Side-chain replacements in a minibinder against Flowering-promoting factor 1-like protein 3

The target is Flowering-promoting factor 1-like protein 3, from Triticeae.

Target sequence: MSGSGSGSGVWVFKNGVMQLQPEQPAAGRKALLYVPTGERMTTLELLERRLGAHGWERYYENRDIVQLHRRDGGIDLISLPRDFTKFRSTHMYDVVLKNRDSFKVVDVPT

Starting binder sequence: SERIIRRLYNRFLELKELAREQGMTPEEVGEAMHLMVREFPPGEMAPSQLPPEIQKELSTPEGVMRYFTRLYEEENQ

Predicted complex (target, then binder):
Amino acid sequence: MSGSGSGSGVWVFKNGVMQLQPEQPAAGRKALLYVPTGERMTTLELLERRLGAHGWERYYENRDIVQLHRRDGGIDLISLPRDFTKFRSTHMYDVVLKNRDSFKVVDVPT
Amino acid sequence: SERIIRRLYNRFLELKELAREQGMTPEEVGEAMHLMVREFPPGEMAPSQLPPEIQKELSTPEGVMRYFTRLYEEENQ
Repeated sequence: MSGSGSGSGVWVFKNGVMQLQPEQPAAGRKALLYVPTGERMTTLELLERRLGAHGWERYYENRDIVQLHRRDGGIDLISLPRDFTKFRSTHMYDVVLKNRDSFKVVDVPT
Repeated sequence: SERIIRRLYNRFLELKELAREQGMTPEEVGEAMHLMVREFPPGEMAPSQLPPEIQKELSTPEGVMRYFTRLYEEENQ
């Protein structure tokens, strides 16, 4: 049947039937690395500083978000949660997409 | 409008390539696209300008994934 380990649960044999039993995934976290230094982006201040080195500066902010734009007038924005505990893999991939050579997403060991 | 959809579709194509390079799951691709659909700079993208049927489909990561996958298949037969 389908392999274990590719989903969020494990296959078990129960009552004569293979069942997918939900398992708390190992705390498989993603991290955003700054490629030139190998630094993990752990705070808004650090991430913003590294994005600043690549031409991003503040465009708009409120109590919930900070939006960055490029100094050279490009149309892309990067929206970051002001509360960095809400910084998730989707934000990380957005940063990588717009800065392909400077950042990458990695898995953090549990 | 068609312009908003084209911009999002181009992002979808870029994200598909990134997903191949980084090993993103289809769920992660859908979540990232859903974020981009919902994030619009002032004066640029407004999902409310899309037809209601499309807005409804784009309201979830799964719907976003279905919508843009369908467009991809239609364009690439």

Every structure and outcome described here is computed rather than measured.

1. Binder E14, in helix 1, forms a backbone hydrogen bond with target R100. Would the E14D variant bind better or worse than the starting design? Prediction: Neither, it is about the same, so the starting design remains the running best. The shorter aspartate keeps the negative charge and rests against target L97, while the hydrogen bond disappears. That bond may be worth little, or the new contact may make up for it.

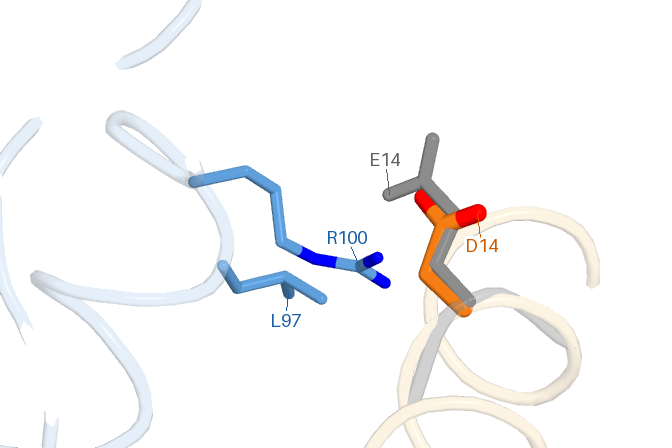
E14D near target L97 and R100, with the old binder laid onto the new pose, the old side chain in gray, the new one in orange and target residues in blue. The close-ups each come from a single predicted structure, whose polar contacts are dashed; the description keeps to bonds found in a majority of the models.

2. Binder E31, in helix 2, lies against target T90. How would you rate E31A as a modification to binding? Prediction: Neutral, most likely, and it is not carried forward. Alanine still reaches T90, which suggests that this contact needs neither the length nor the charge of glutamate. Elsewhere, binder R11 gains a contact with target K98, and binder E14 loses its hydrogen bond to target R100.

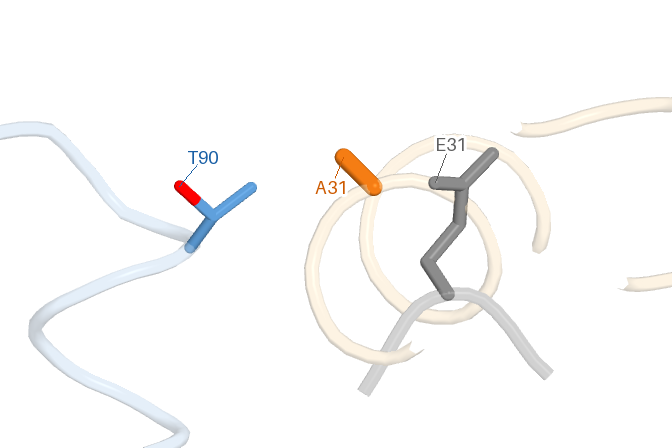
E31A beside target T90.

3. Binder L15, in helix 1, only grazes target L97. Does L15F make the association less stable? Prediction: No, stability is about the same, and leucine stays. The larger ring meets target Y93 and L97, but the binder shifts. Binder M36 leaves L97, binder E14 loses its hydrogen bond, and binder E39 moves away from the like-charged target D94. The gains and losses may roughly cancel.

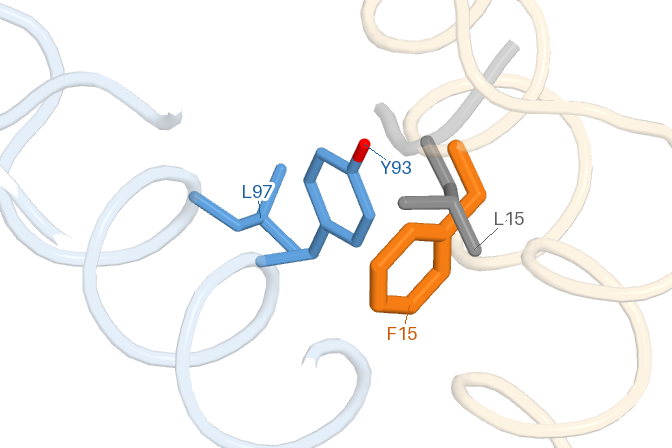
L15F with target Y93 and L97.

4. In binder helix 1, R7 contacts target I75, R11 forms a salt bridge with target D76, and E14 has its backbone hydrogen bond with target R100. In helix 2, M36 touches target L97. Is R7V/R11N/E14F/M36G harmful or helpful? Prediction: Harmful, apparently, and the set is dropped. The variant cannot be placed reliably on the target, so its contacts are unknown. Asparagine cannot form a salt bridge, and glycine removes a hydrophobic side chain and tends to loosen helices, but no single replacement can be blamed.

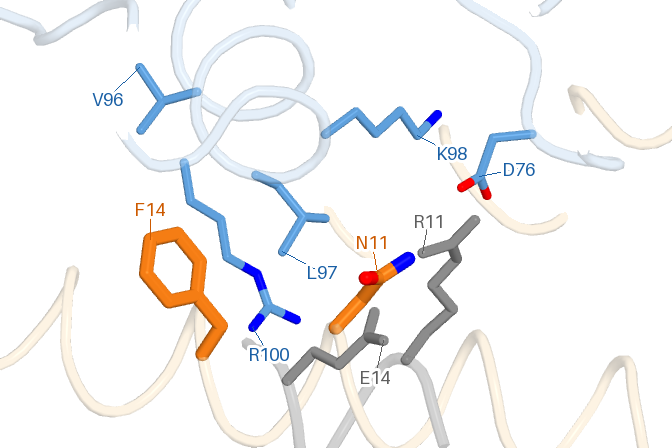
E14F and R11N with target D76, V96, L97, K98 and R100.

5. Binder E44 sits in a loop and brushes target I75. If you ordered E44I, should you expect better or worse binding than from the running best? Prediction: Neither, it is about the same, and glutamate stays. Isoleucine settles against I75 in a shifted pose, while binder E14 trades its hydrogen bond to target R100 for contact with target L97. Pairing two hydrophobic side chains is chemically reasonable, but brings no evident net gain here.

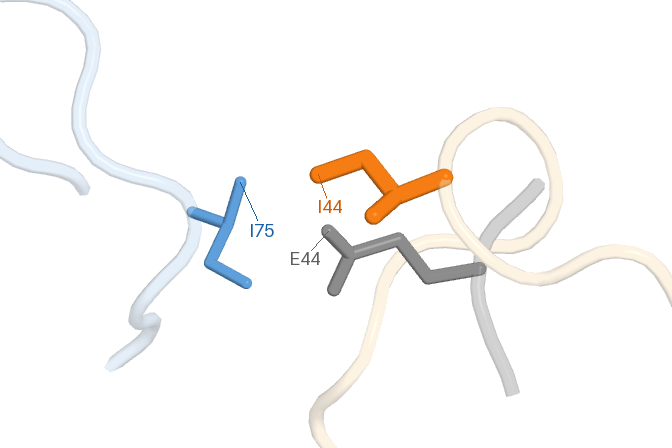
E44I beside target I75.

6. In the binder's loops, M24 rests on target Y93 and P41 skims target L77. In helix 2, L35 lightly touches target T90 and H91, while E39 contacts target S79 near the like-charged target D94. How does M24I/L35Q/E39R/P41V rate for binding? Prediction: Harmful, most likely, so the running best stands. No dependable pose emerges. Arginine might seem a good neighbor for D94, but its effect cannot be separated from those of a polar residue at 35 and two altered loop residues.

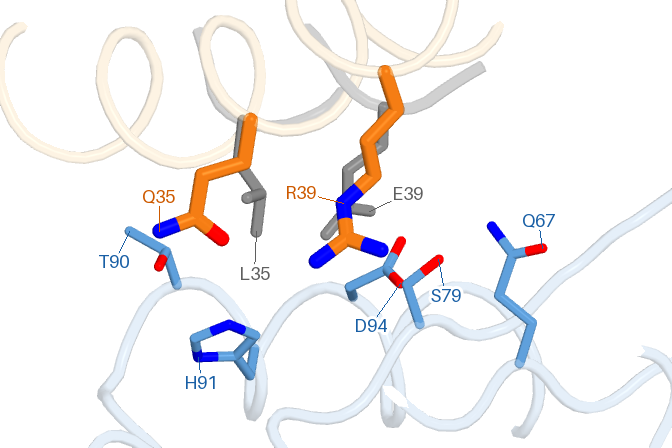
E39R and L35Q, with the variant laid onto the earlier design's pose, near target Q67, S79, T90, H91 and D94.

7. In binder helix 1, R7 contacts target I75, and Q22 grazes target Y93 and V105. Binder E39 lies against target S79, and the loop residue F40 has no lasting target contact. Does R7F/Q22E/E39D/F40M make the association less stable? Prediction: No, association becomes more stable, and this variant becomes the running best. In a shifted pose, F7 lies against I75, E22 rests on Y93, D39 hydrogen-bonds to S79, and M40 brushes target I75 and L77. Binder E14 loses its hydrogen bond. An aromatic ring plausibly suits the hydrophobic I75, but the gain belongs to the four replacements as a group.

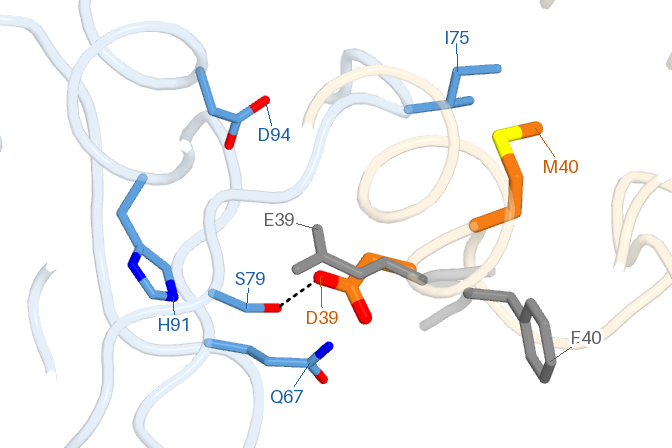
E39D and F40M with target Q67, I75, S79, H91 and D94.

8. Binder E22 and M24 both lean on target Y93, whereas binder E27 in helix 2 and E62 in helix 4 have no consistent partner on the target. Is E22I/M24R/E27F/E62M harmful or helpful? Prediction: Very harmful, apparently, and none of it is kept. There is no trustworthy pose to explain the drop. Disturbing both contacts with Y93 could matter, as could removing three negative charges while adding a positive one.

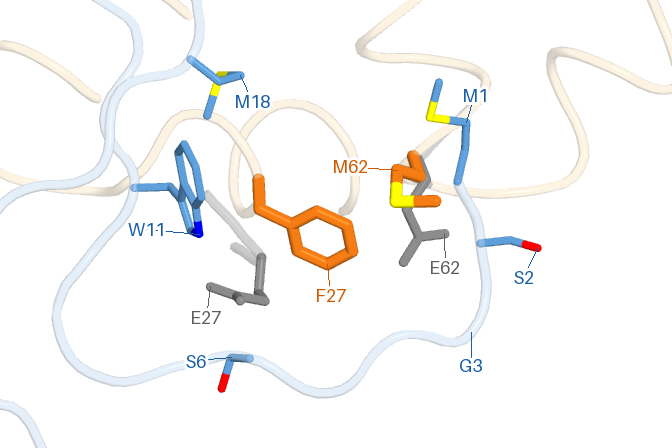
E62M and E27F, with the variant laid onto the earlier design's pose, shown with target M1, S2, G3, S6, W11 and M18.

9. Binder E27 makes no sustained contact with the target. Would E27N alone bind better or worse than the running best? Prediction: Neither, binding is about the same, and the replacement is left behind. Asparagine finds no steady partner either. The pose moves and binder E21 loses a salt bridge with target R100, which suggests that neither this bridge nor the charge at 27 is essential.

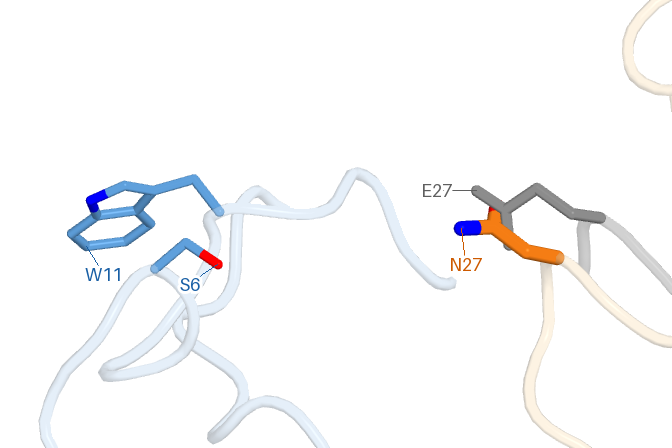
E27N with target S6 and W11.

10. Binder F12, in helix 1, also lacks a steady contact with the target. How would you rate F12L for binding? Prediction: Harmful, most likely, so phenylalanine stays. The variant has no reliable placement, and target contacts do not explain the loss. One possibility is that the ring supports the binder's own fold in a way the smaller leucine cannot.

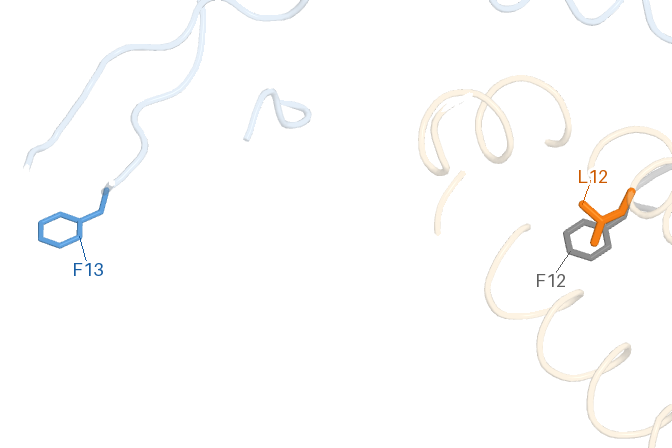
F12L with target F13.

11. Binder R11, in helix 1, forms a salt bridge with target D76. Does R11M make the association less stable? Prediction: Yes, association becomes far less stable, and arginine is retained. The variant's position on the target is uncertain. Methionine offers a long, flexible side chain without a positive charge, so losing the pairing with D76 is the likely cause.

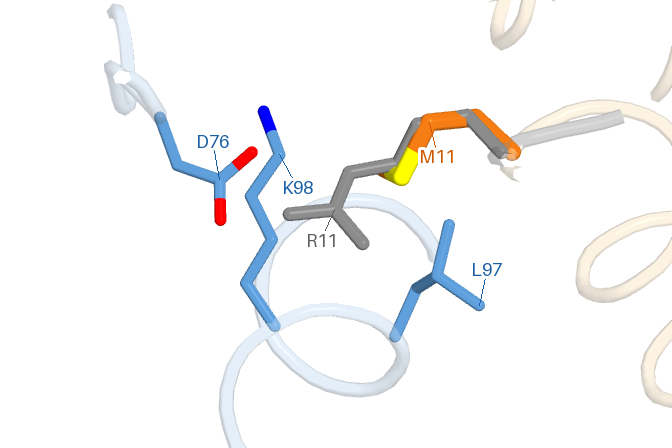
R11M with target D76, L97 and K98.

12. The same binder arginine, paired with target D76, now gives way to an aromatic residue. Is R11Y harmful or helpful? Prediction: Harmful, apparently, and the running best is unchanged. Again no pose can be trusted. Tyrosine has bulk and can donate a hydrogen bond, but these seem a poor substitute for a positive charge beside the aspartate.

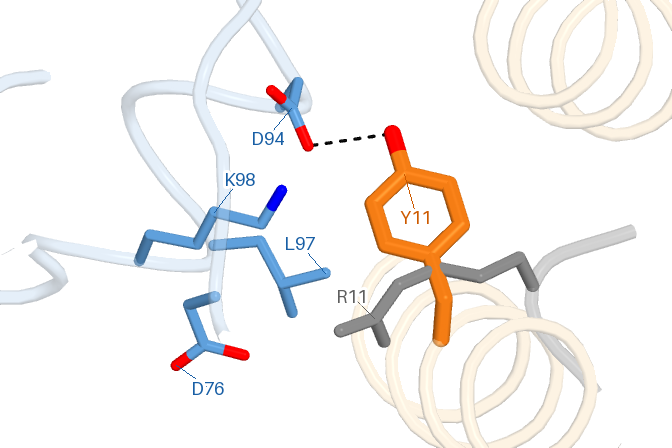
R11Y with target D76, D94, L97 and K98.

13. Binder A32, in helix 2, only just reaches target T90. If you ordered A32V, should you expect better or worse binding than from the running best? Prediction: Far better; binding improves greatly, and this becomes the running best. Valine fits against target T90, Y93 and D94. Binder L15 gains contact with target L97 and binder L35 with T90, although binder L18 leaves Y93. The two added methyl groups probably fill a gap against the target helix and help seat nearby side chains.

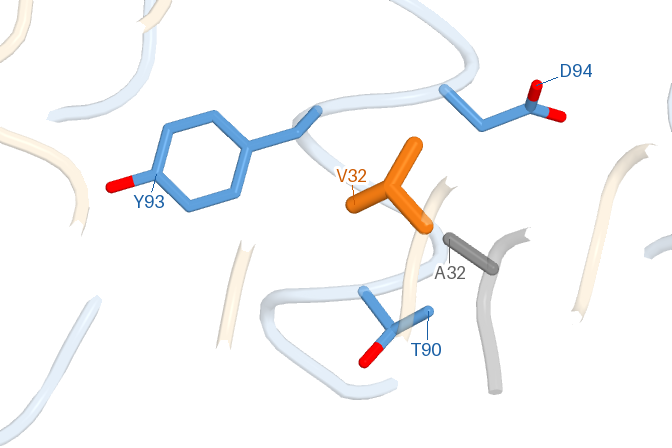
A32V with target T90, Y93 and D94.

14. Binder E28, in helix 2, makes glancing contact with target K30, S89 and Y93. How does E28R rate as a modification to binding? Prediction: Neutral, most likely, and it is not adopted. Arginine hydrogen-bonds to S89 and lies against Y93. These added contacts bring no clear benefit, perhaps because holding a long, flexible side chain in place has a cost of its own.

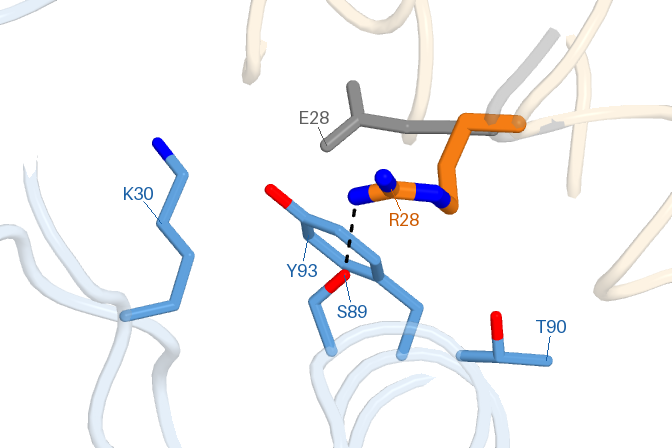
E28R with target K30, S89, T90 and Y93.

15. Binder L15 now sits against target L97. Does L15F, made in the present running best, make the association less stable? Prediction: Yes, far less stable, so leucine is kept. The ring contacts target Y93, D94 and L97, and the pose shifts. Binder E14, L18 and D39 gain contacts, but binder E22 leaves Y93, and binder L35 leaves target T90 and D94. The same replacement is neutral in trial 3. The interface, which now includes binder V32, may have become too snug to take a ring without displacing useful contacts.

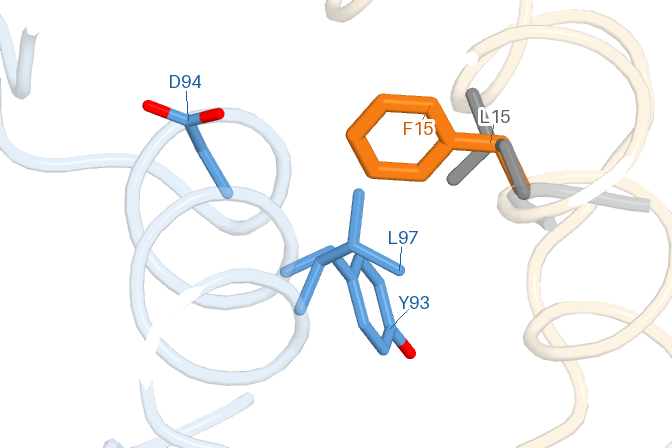
L15F, with the old binder laid onto the new pose, near target Y93, D94 and L97.

16. Binder F7 contacts target I75, and binder R11 pairs with target D76. Binder E28 skims target K30, S89 and Y93, and binder M40 brushes target L77. Is F7T/R11H/E28I/M40V harmful or helpful? Prediction: Harmful, apparently, and the set is discarded. T7 still meets I75, I28 rests on Y93, and V40 grazes L77. H11 hydrogen-bonds to D76 and touches target L97, but the salt bridge is gone. As the pose shifts, binder V32 leaves target D94 and binder L35 leaves target T90. Losing the bridge would fit trials 11 and 12, though the other replacements may contribute.

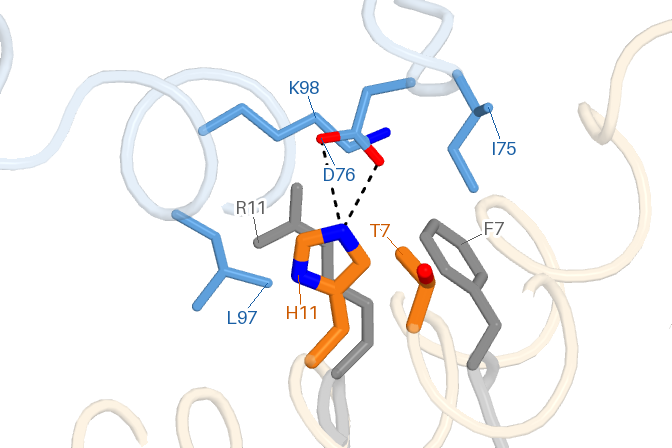
R11H and F7T with target I75, D76, L97 and K98.

17. Binder L18, in helix 1, contacts target V96, L97 and R100, while binder L35 contacts target T90, H91 and D94. Binder E27 has no steady partner, and P42, in a binder loop, grazes target Y59. Would L18S/E27R/L35F/P42E bind better or worse than the running best? Prediction: Far worse; binding drops sharply, and nothing is carried forward. The new contacts cannot be read with confidence. Serine may leave a hydrophobic patch uncovered and phenylalanine may crowd the target helix, but neither replacement is tested alone.

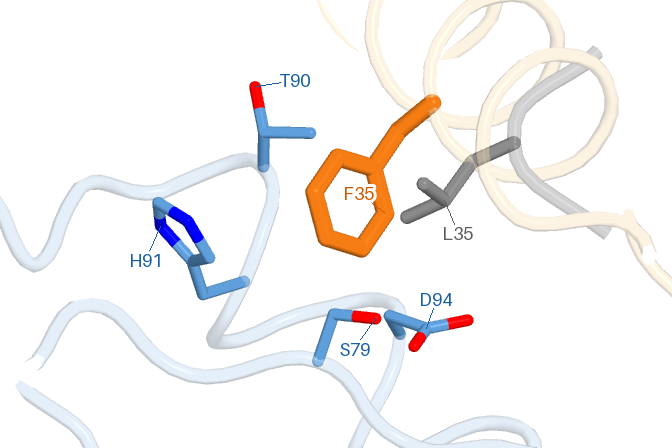
L35F with target S79, T90, H91 and D94.

18. Binder D39, in helix 2, hydrogen-bonds to target S79 and sits near the like-charged target D94. How would you rate D39E for binding? Prediction: Beneficial, most likely, and it joins the running best. Glutamate contacts target L77, I78 and S79, hydrogen-bonds to both the side chain and backbone of S79, and forms a salt bridge with target K98. Its extra reach appears to outweigh staying close to D94, which binder V32 no longer contacts. This restores the starting residue, so a successful group such as that in trial 7 need not be ideal at every position.

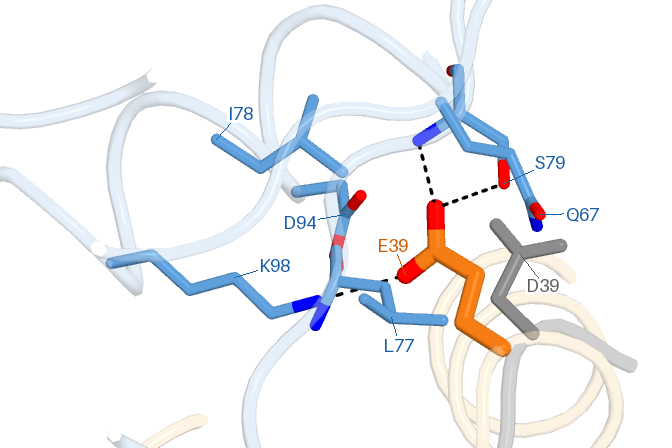
D39E with target Q67, L77, I78, S79, D94 and K98.

The best design overall is the variant from trial 18. It differs from the start by R7F/Q22E/A32V/F40M and is predicted to bind far better.

Final binder sequence: SERIIRFLYNRFLELKELAREEGMTPEEVGEVMHLMVREMPPGEMAPSQLPPEIQKELSTPEGVMRYFTRLYEEENQ

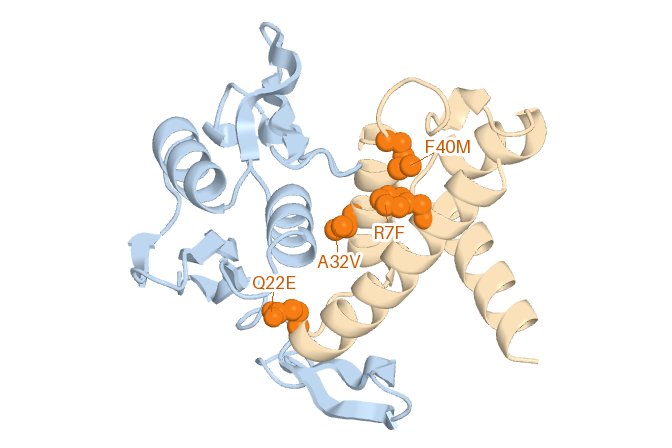
The whole final complex, with the target in pale blue, the binder in pale orange and side chains that differ from the start as orange spheres.

The predictions favor three features most clearly, each supported by single replacements. Binder position 11 suits arginine, which pairs with target D76. Position 32 suits valine, a compact hydrophobic side chain against target T90 and Y93. Position 39 suits glutamate, long enough to engage both target S79 and K98.

Around these, the favored design covers the target's helical face from T90 to K98 with hydrophobic binder residues L15, L18, M24, L35 and M36, and gathers binder F7, P41 and M45 around target I75. Binder E21 and E22 form salt bridges with target R100 and K104, respectively, although their individual value is less certain.

The predictions argue against removing the arginine at binder position 11, shrinking F12 to leucine, or putting phenylalanine at 15 once the surrounding interface fits closely. They show little to gain from the single replacements tried at binder positions 14, 27, 28, 31 and 44, even where these add contacts.